# Side-chain substitutions in a minibinder against FlgB

The target was the flagellar basal body rod protein FlgB from Parvularculaceae.

Target sequence: MFTDLKILHTASLLARHSVQRHSLVAENIANADTPGYKAKDLEPFAEAFAKSERAQMDARASGFAQQAFHAQKIETGGIASPDGNTVSLEDQMTRSTASVRDHETALTVYSKALAMMRATLGNRG

Starting binder sequence: SSSKKEEALEKLKEYLERFKEENEELLMELEEGLEEVDEALEDVDDGDGGRKDILAVIRPGIETIIPFVKEDIEEIEEALA

Modelled complex:
């Protein structure tokens, strides 16, 4: 019974992770000229999801509403420019592209799960 | 350096606008799905407890996700501002 809700929940968290990751990429690019700035990314979704699932193994029904999912920011590393900045625009655009793919994947899975739920509703026909 | 940064930011803006549109469409589908569930619950006879039980599980699932999608849209709007 809850398996369909679990898939929907997972897809919504992946979409959220992708949006947050993309916003962080934008922040890195905006600071590509900032001396000493260290580029950041989010921890991989699989790790953040596993942590979130362990934290929410109690039976709280409203766990989604409380924004329990939180992916940690991590430094990407990389070669520092002479001013200490580690932002690579090329690397950031690659990360942005990956974020777009993850977002599209999440929405596709979500749309398919929602379609299955609508089929359960029937057409009253 | 400055020209490449501005080009990258413009591409990111395009992606964020696409994310926003996709999330707005998803929100509309969720709200429509909630209405469909409510209509189906009104049509369920007292003798159809199995379907009623399934719909009673589905409704909270949709209701729980709507605030997350709304928050994501707001975060995208702030990033675009």
């Amino acid at each position: 019974m809850f398996t369909d809700l679990k898939i929907l929940h997972t897809a919504s968290l992946l979409a959220r992770h992708s949006v947050q990751r993309h916003s962080l990429v934008a922040e890195n690019i905006a600071n590509a000229d900032t001396p000493g700035y260290k580029a950041k990314d989010l921890e991989p979704f699989a790790e953040a999801f596993a942590k979130s699932e362990r934290a929410q193994m109690d039976a709280r029904a409203s766990g989604f509403a409380q924004q329990a999912f939180h992916a940690q920011k991590i430094e990407t590393g990389g070669i520092a420019s002479p001013d200490g900045n580690t932002v690579s625009l090329e690397d950031q655009m690659t990360r942005s592209t990956a974020s777009v793919r993850d977002h599209e994947t999440a929405l596709t899975v979500y749309s398919k799960a929602l379609a299955m739920m609508r089929a359960t509703l029937g057409n009253r026909g | 350096s400055s020209s490449k940064k501005e080009e990258a930011l413009e591409k990111l803006k395009e992606y964020l606008e696409r994310f926003k549109e996709e999330n707005e469409e998803l929100l509309m589908e969720l709200e429509e799905g909630l209405e469909e569930v409510d209509e189906a619950l009104e049509d369920v006879d007292d003798g159809d407890g199995g379907r009623k039980d399934i719909l009673a599980v589905i409704r909270p699932g949709i209701e729980t996700i709507i605030p997350f999608v709304k928050e994501d849209i707001e975060e995208i709007e702030e990033a675009l501002a």

Every structure and every effect on binding described here was a computational prediction, not a measurement.

## 1. L12N+Y15L

Incorporating L12N+Y15L was predicted to leave affinity about the same, so the starting design remained the incumbent, or best design so far. The start had no reliable docked position. In the candidate, both new side chains on the binder's first helix reached the target: Asn12 hydrogen-bonded to target His22 and lay against target Ala26 and Ile29, while Leu15 met target His22 and Val100. These contacts brought no clear advantage.

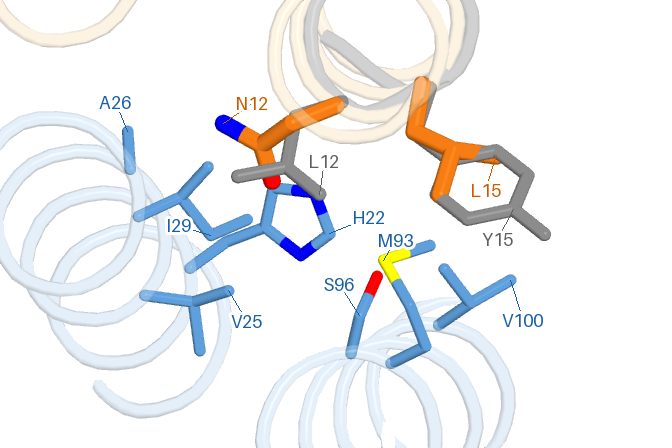
L12N+Y15L near target His22, Ala26, Ile29 and Val100, with old side chains in gray, new ones in orange and target residues in blue. Throughout, dashed lines are the polar contacts of just the one model drawn; some don't hold up in repeat predictions, and the text doesn't count them.

## 2. K5N

For the binder carrying K5N, predicted association was disfavored relative to the incumbent. The substitution removed a positive charge near the start of the first helix. Neither design docked convincingly, so no contact could explain the decline.

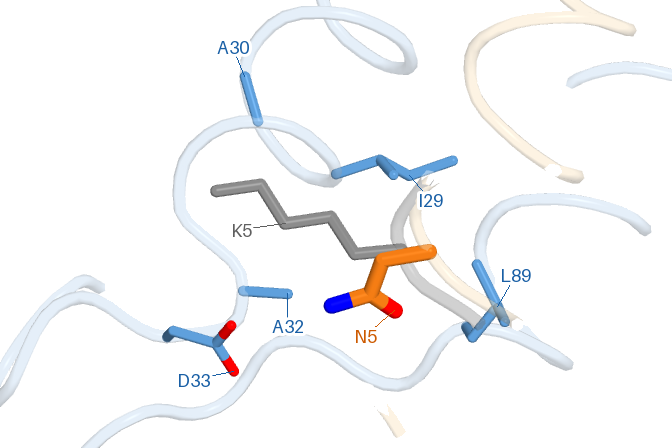
K5N with target Ile29, Ala30 and Asp33.

## 3. R51Y

For binding to the target, R51Y was computed to be neutral. On the binder's second helix, Tyr51 hydrogen-bonded to the backbone of target Leu121 and rested against target Arg124. A tyrosine's ring and hydroxyl allow both kinds of contact, but they did not displace the incumbent.

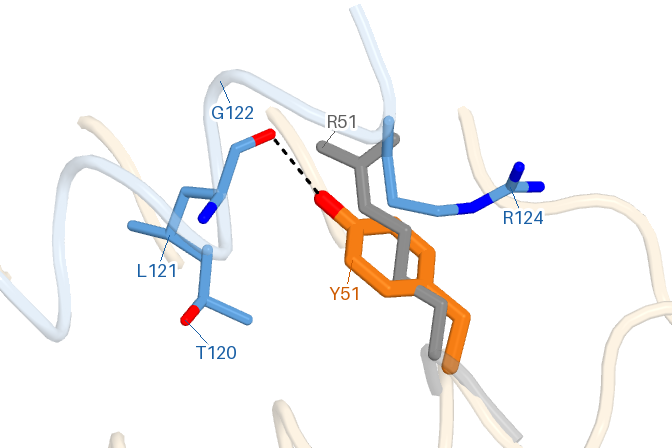
R51Y with target Leu121 and Arg124.

## 4. K5W+F68W

Computationally, the binder carrying K5W+F68W bound comparably to the incumbent. Binder Trp5 covered target Ile29, Ala32, Val87 and Leu89, while binder Trp68 met target His9, Leu13 and Arg16. Placing a large ring on each helix was not enough, and neither was kept.

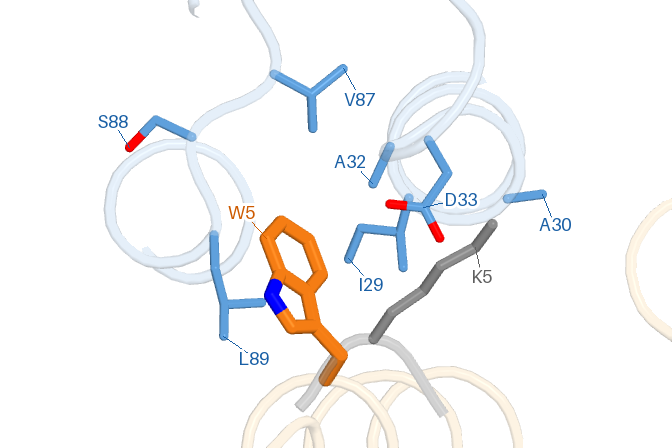
K5W with target Ile29, Ala32, Val87 and Leu89.

## 5. Y15Q

Incorporating Y15Q was predicted to boost affinity greatly, and this candidate became the incumbent. Where the start had offered no dependable interface, binder Gln15 hydrogen-bonded to target His22 and packed against both that residue and target Val100. Leucine had reached the same pair in candidate 1, alongside another substitution, but could not form a side-chain hydrogen bond. The site therefore seemed to suit a slim, flexible side chain with a polar tip.

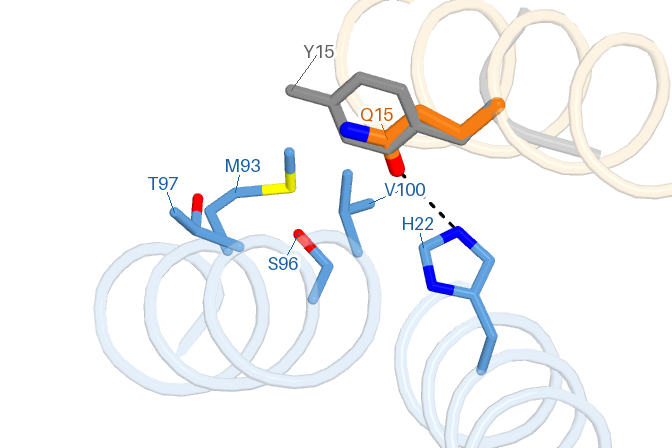
Y15Q with target His22, Ser96 and Val100.

## 6. E22R+E75L

For the binder carrying E22R+E75L, predicted association was favored over the incumbent, and both substitutions were carried forward. On the first helix, binder Glu22 had hydrogen-bonded to target His103 and touched target Leu107; Arg22 kept only the leucine contact. On the second, binder Glu75 had grazed target Val19, Gln20 and Ser23, whereas Leu75 settled against target Arg16.

Leucine can pack along an arginine's hydrocarbon stem, and the pair also made the binder less acidic. Either might have helped, but the gain could not be assigned to one substitution.

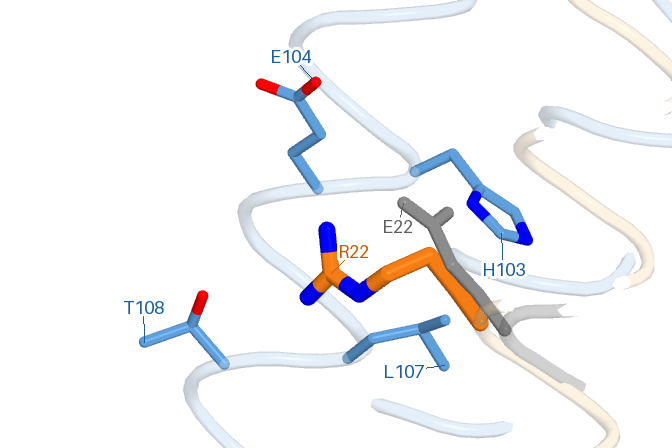
E22R with target His103, Glu104 and Leu107.

## 7. L12Q+G61K

For binding to the target, L12Q+G61K was neutral in the predictions and was not kept. Binder Leu12 had nestled among target His22, Val25, Ala26, Ile29 and Met93. Gln12 gave up the valine and methionine contacts but hydrogen-bonded to target His22 and Ser96. Binder Lys61 reached target Met117, where glycine had only brushed target Leu5. The new contacts may have offset the lost packing.

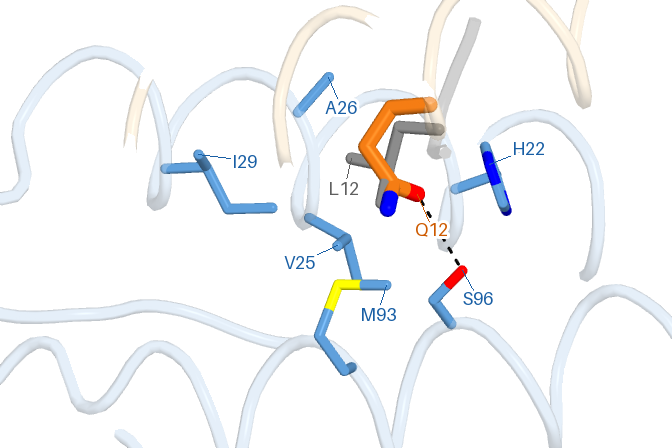
L12Q with target His22, Ala26, Ile29, Met93 and Ser96.

## 8. E36K+D72V

Computationally, the binder carrying E36K+D72V bound unfavorably compared with the incumbent. Two salt bridges disappeared, one from binder Glu36 to target Arg118 and one from binder Asp72 to target Arg16. Lys36 scarcely reached target Leu121, and Val72 packed against target Ala15 and Arg16 without balancing the charge. Removing acidic partners from the arginines probably caused the decline, although the two losses were not tested separately.

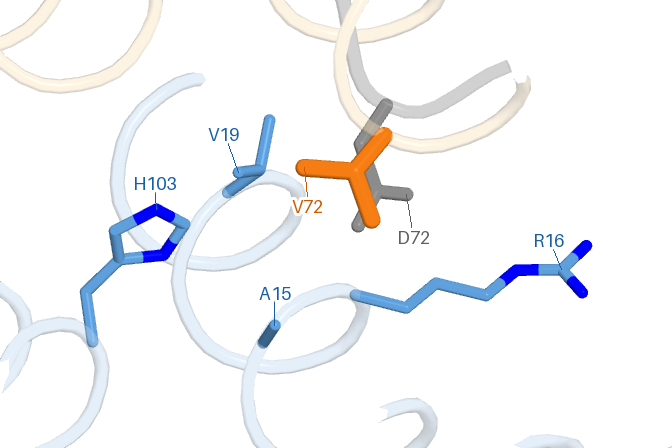
D72V with target Ala15 and Arg16.

## 9. K4P

Incorporating K4P was not expected to alter affinity, and the incumbent stood. Both lysine and proline at binder position 4 made only glancing contact with target Leu89. Proline usually disrupts helices, but it was probably tolerated this close to the helix's start.

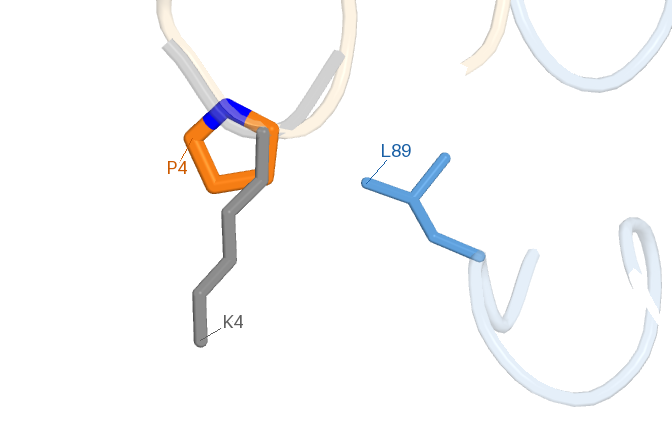
K4P with target Leu89.

## 10. L9W

For the binder carrying L9W, modelled association was on par with the incumbent. Binder Leu9 had touched target Ile29, and Trp9 added target Ala26. Meanwhile binder Leu12 lost target Met93, so the larger ring seemed to redistribute contacts more than improve the fit. Leucine stayed.

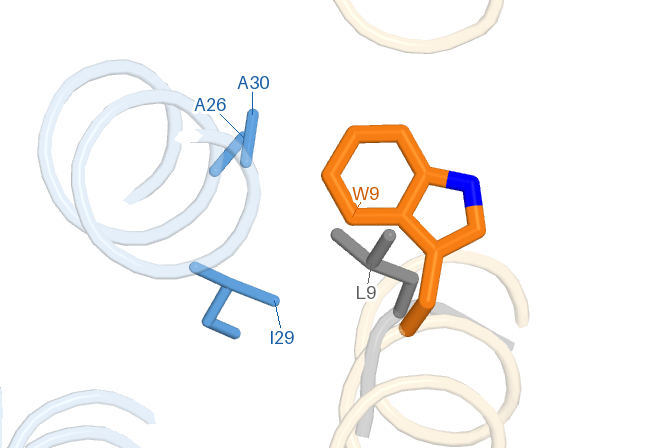
L9W with target Ala26 and Ile29.

## 11. R22H

For binding to the target, R22H was predicted to be strongly detrimental. Binder His22 touched target Leu107 just as Arg22 had. Elsewhere, binder Glu29 lost its hydrogen bond to target Ser111 and binder Phe68 gained packing. These shifts did not explain so large a drop. Arginine's reach and positive charge near target Glu104 may have mattered, though no salt bridge was seen.

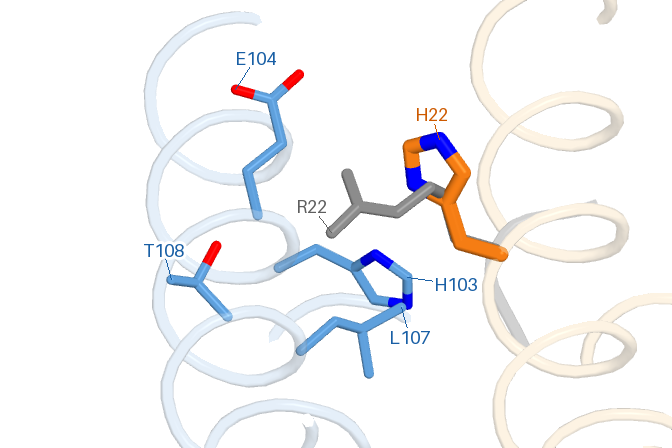
R22H with target His103, Glu104 and Leu107.

## 12. I65T+V69A

Computationally, the binder carrying I65T+V69A bound about as well as the incumbent and was set aside. Binder Thr65, branched like isoleucine, preserved the packing against target Leu8 and Tyr110. Binder Ala69 lost valine's faint contact with that tyrosine. This stretch of the second helix apparently tolerated smaller side chains.

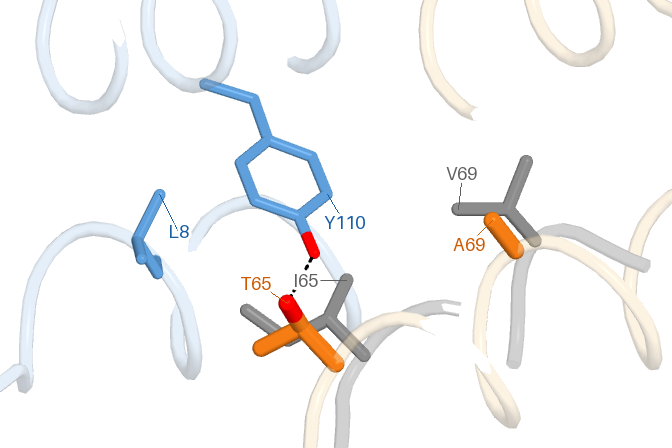
I65T+V69A with target Leu8 and Tyr110.

## 13. F19M+I65V

Incorporating F19M+I65V was predicted to boost affinity, making this candidate the incumbent. Binder Met19 kept phenylalanine's contacts with target Val19, His22 and His103 but lost target Val100. Binder Val65 still met target Leu8 and Tyr110. Nearby, binder Gln15 gained a hydrogen bond to target Ser96, and binder Arg22 reached target Glu104. Smaller side chains, one of them more flexible, may have let the helices seat better, but neither substitution was tested alone.

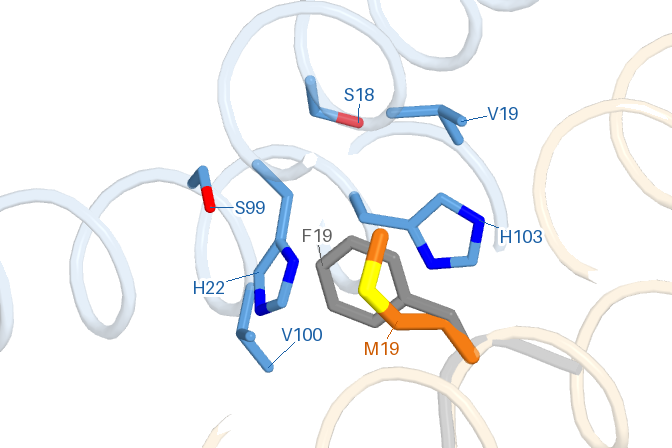
F19M with target Val19, His22, Val100 and His103.

## 14. V65M

For the binder carrying V65M, computed association matched that of the incumbent, so valine stayed. Binder Met65 contacted the same target Leu8 and Tyr110, while binder Leu55 slipped off target Leu121. All four side chains tried at position 65 reached the same partners, suggesting a permissive site.

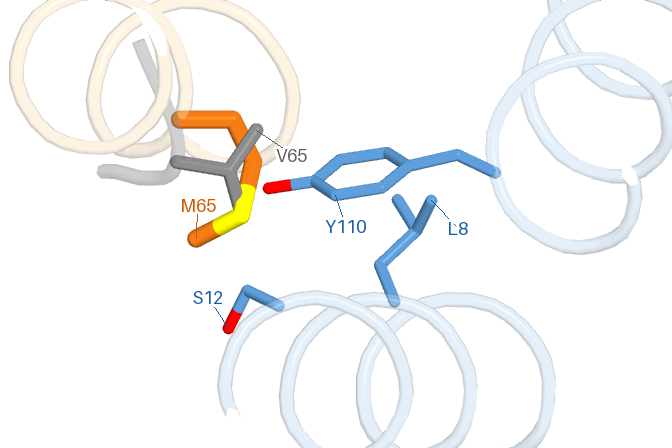
V65M with target Leu8 and Tyr110.

## 15. K11L

For binding to the target, K11L was modelled as neutral and was not adopted. Lysine and leucine at binder position 11 both lay against target Met93. The lysine's hydrocarbon stem presumably already supplied the nonpolar surface needed.

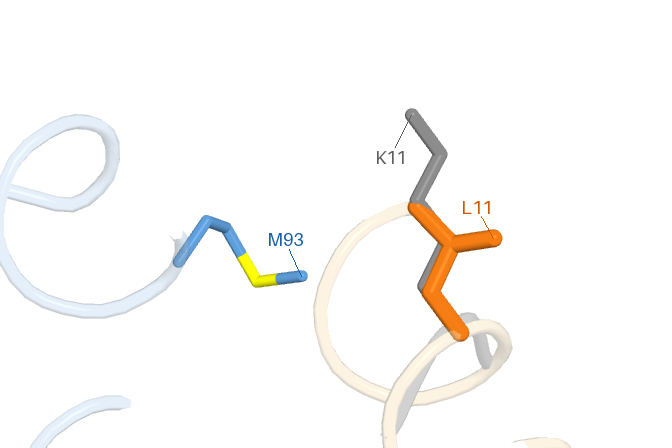
K11L with target Met93.

## 16. E32V+I58T

Computationally, the binder carrying E32V+I58T bound comparably to the incumbent, which was retained. Binder Val32 gave up glutamate's salt bridge to target Arg118. Binder Thr58 kept isoleucine's contact with target Met117 and added target Phe2. The bridge may have been dispensable because binder Glu36 remained available, or the new packing may have compensated.

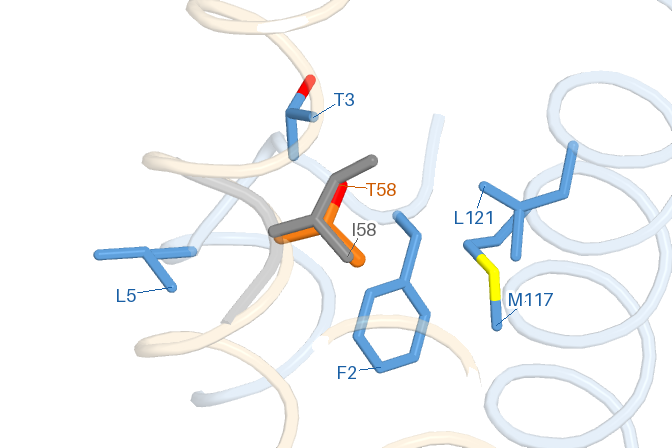
I58T with target Phe2 and Met117.

## 17. K5E+M19I

Incorporating K5E+M19I was predicted to reduce affinity sharply. Binder Lys5 had formed a salt bridge with target Asp33 and a hydrogen bond to the backbone of target Ala30. Glu5 lost both and put a negative charge beside the aspartate. Binder Ile19 kept target His103 and gained target Val100, but lost target Val19 and His22. Charge repulsion was a plausible cause, though the stiffer, branched isoleucine could also have contributed.

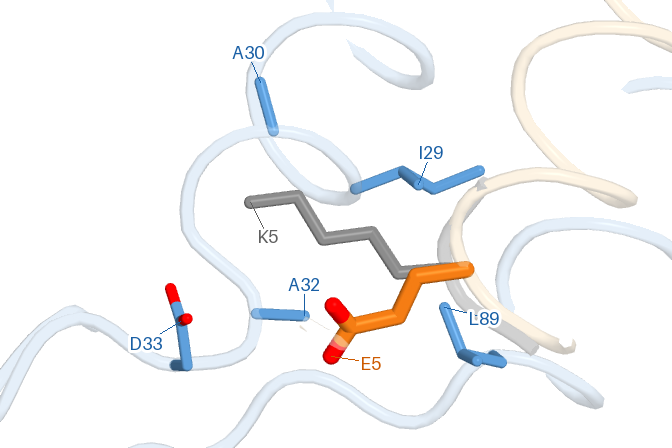
K5E with target Ala30, Ala32, Asp33 and Leu89.

## 18. R51K

For the binder carrying R51K, predicted association was level with the incumbent. Binder Arg51 had hydrogen-bonded to the backbone of target Leu121, whereas Lys51 lost that bond and sat near the like-charged target Arg124. Arginine stayed, but the similar outcome with tyrosine suggested that little depended on this position.

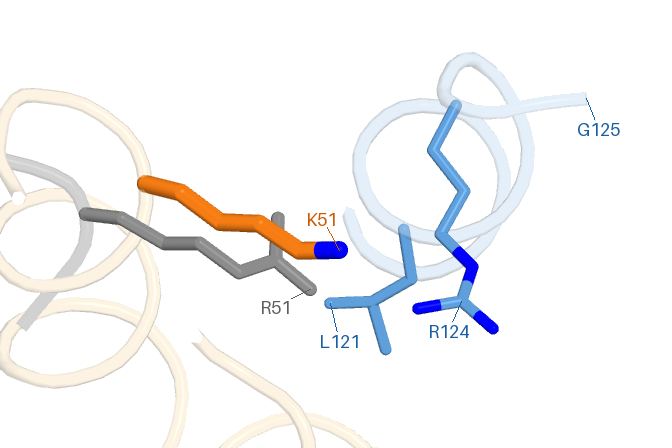
R51K with target Leu121 and Arg124.

## 19. N23A

For binding to the target, N23A was predicted to be beneficial, and it was kept. Binder Asn23 had hydrogen-bonded to target His103, while Ala23 only skimmed target Leu107. Binder Met19 shifted from target Val19 and His22 toward target Val100, and binder Ile58 and Ile62 gained target Thr120 and Met117, respectively. Alanine's small size and strong helix preference may have improved the overall fit enough to outweigh the lost bond.

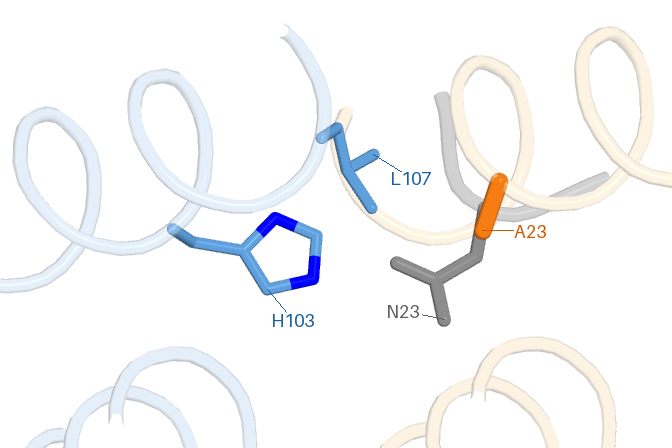
N23A with target His103 and Leu107.

## The final design

The best design carried Y15Q, F19M, E22R, N23A, I65V and E75L. It had a confidently modelled interface and was predicted to bind far better than the start.

Final binder sequence: SSSKKEEALEKLKEQLERMKERAEELLMELEEGLEEVDEALEDVDDGDGGRKDILAVIRPGIETVIPFVKEDIELIEEALA

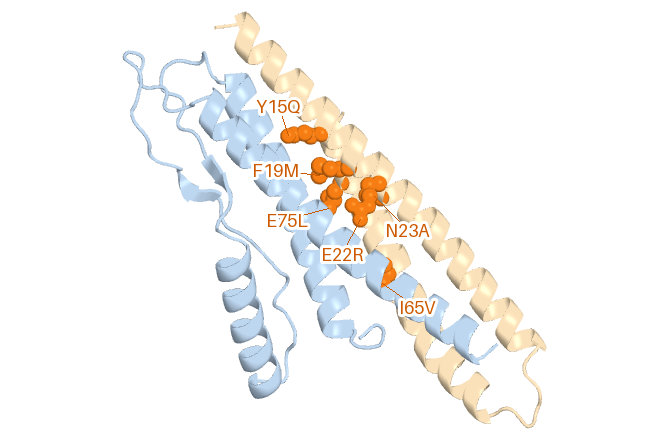
The final complex, with the target in pale blue, the binder in pale orange and side chains that differ from the start as orange spheres.

## What the predictions favored against FlgB

The predictions favored two helices laid along a largely nonpolar surface, with a few well-placed polar groups. The clearest gain came from binder Gln15, which finally hydrogen-bonded to target His22 and Ser96. Nearby, the preferred combination was flexible Met19, long basic Arg22 and small Ala23 on the binder. Arg22 made no steady contact in the final model, so its role remained uncertain.

Nonpolar binder side chains carried the packing: Leu9 and Leu12 around target Ile29, Leu26 and Leu30 along target Leu107 to Leu114, Leu55, Ile58 and Ile62 around target Met117 and Leu121, and Val65 and Phe68 against target Leu8 and Tyr110. Several were never varied.

Complementary charges completed the model, with binder Lys5 facing target Asp33, Glu32 and Glu36 facing target Arg118, and Glu71 facing target Arg16. Binder Leu75 also leaned on that last arginine, and binder Asp72 hydrogen-bonded to target His103.

The predictions argued against histidine at binder position 22, asparagine at 5, glutamate at 5 combined with isoleucine at 19, and removing the acids at 36 and 72 together. Added tryptophans brought no predicted gain, and the changes tried at binder positions 4, 11 and 51 made little difference.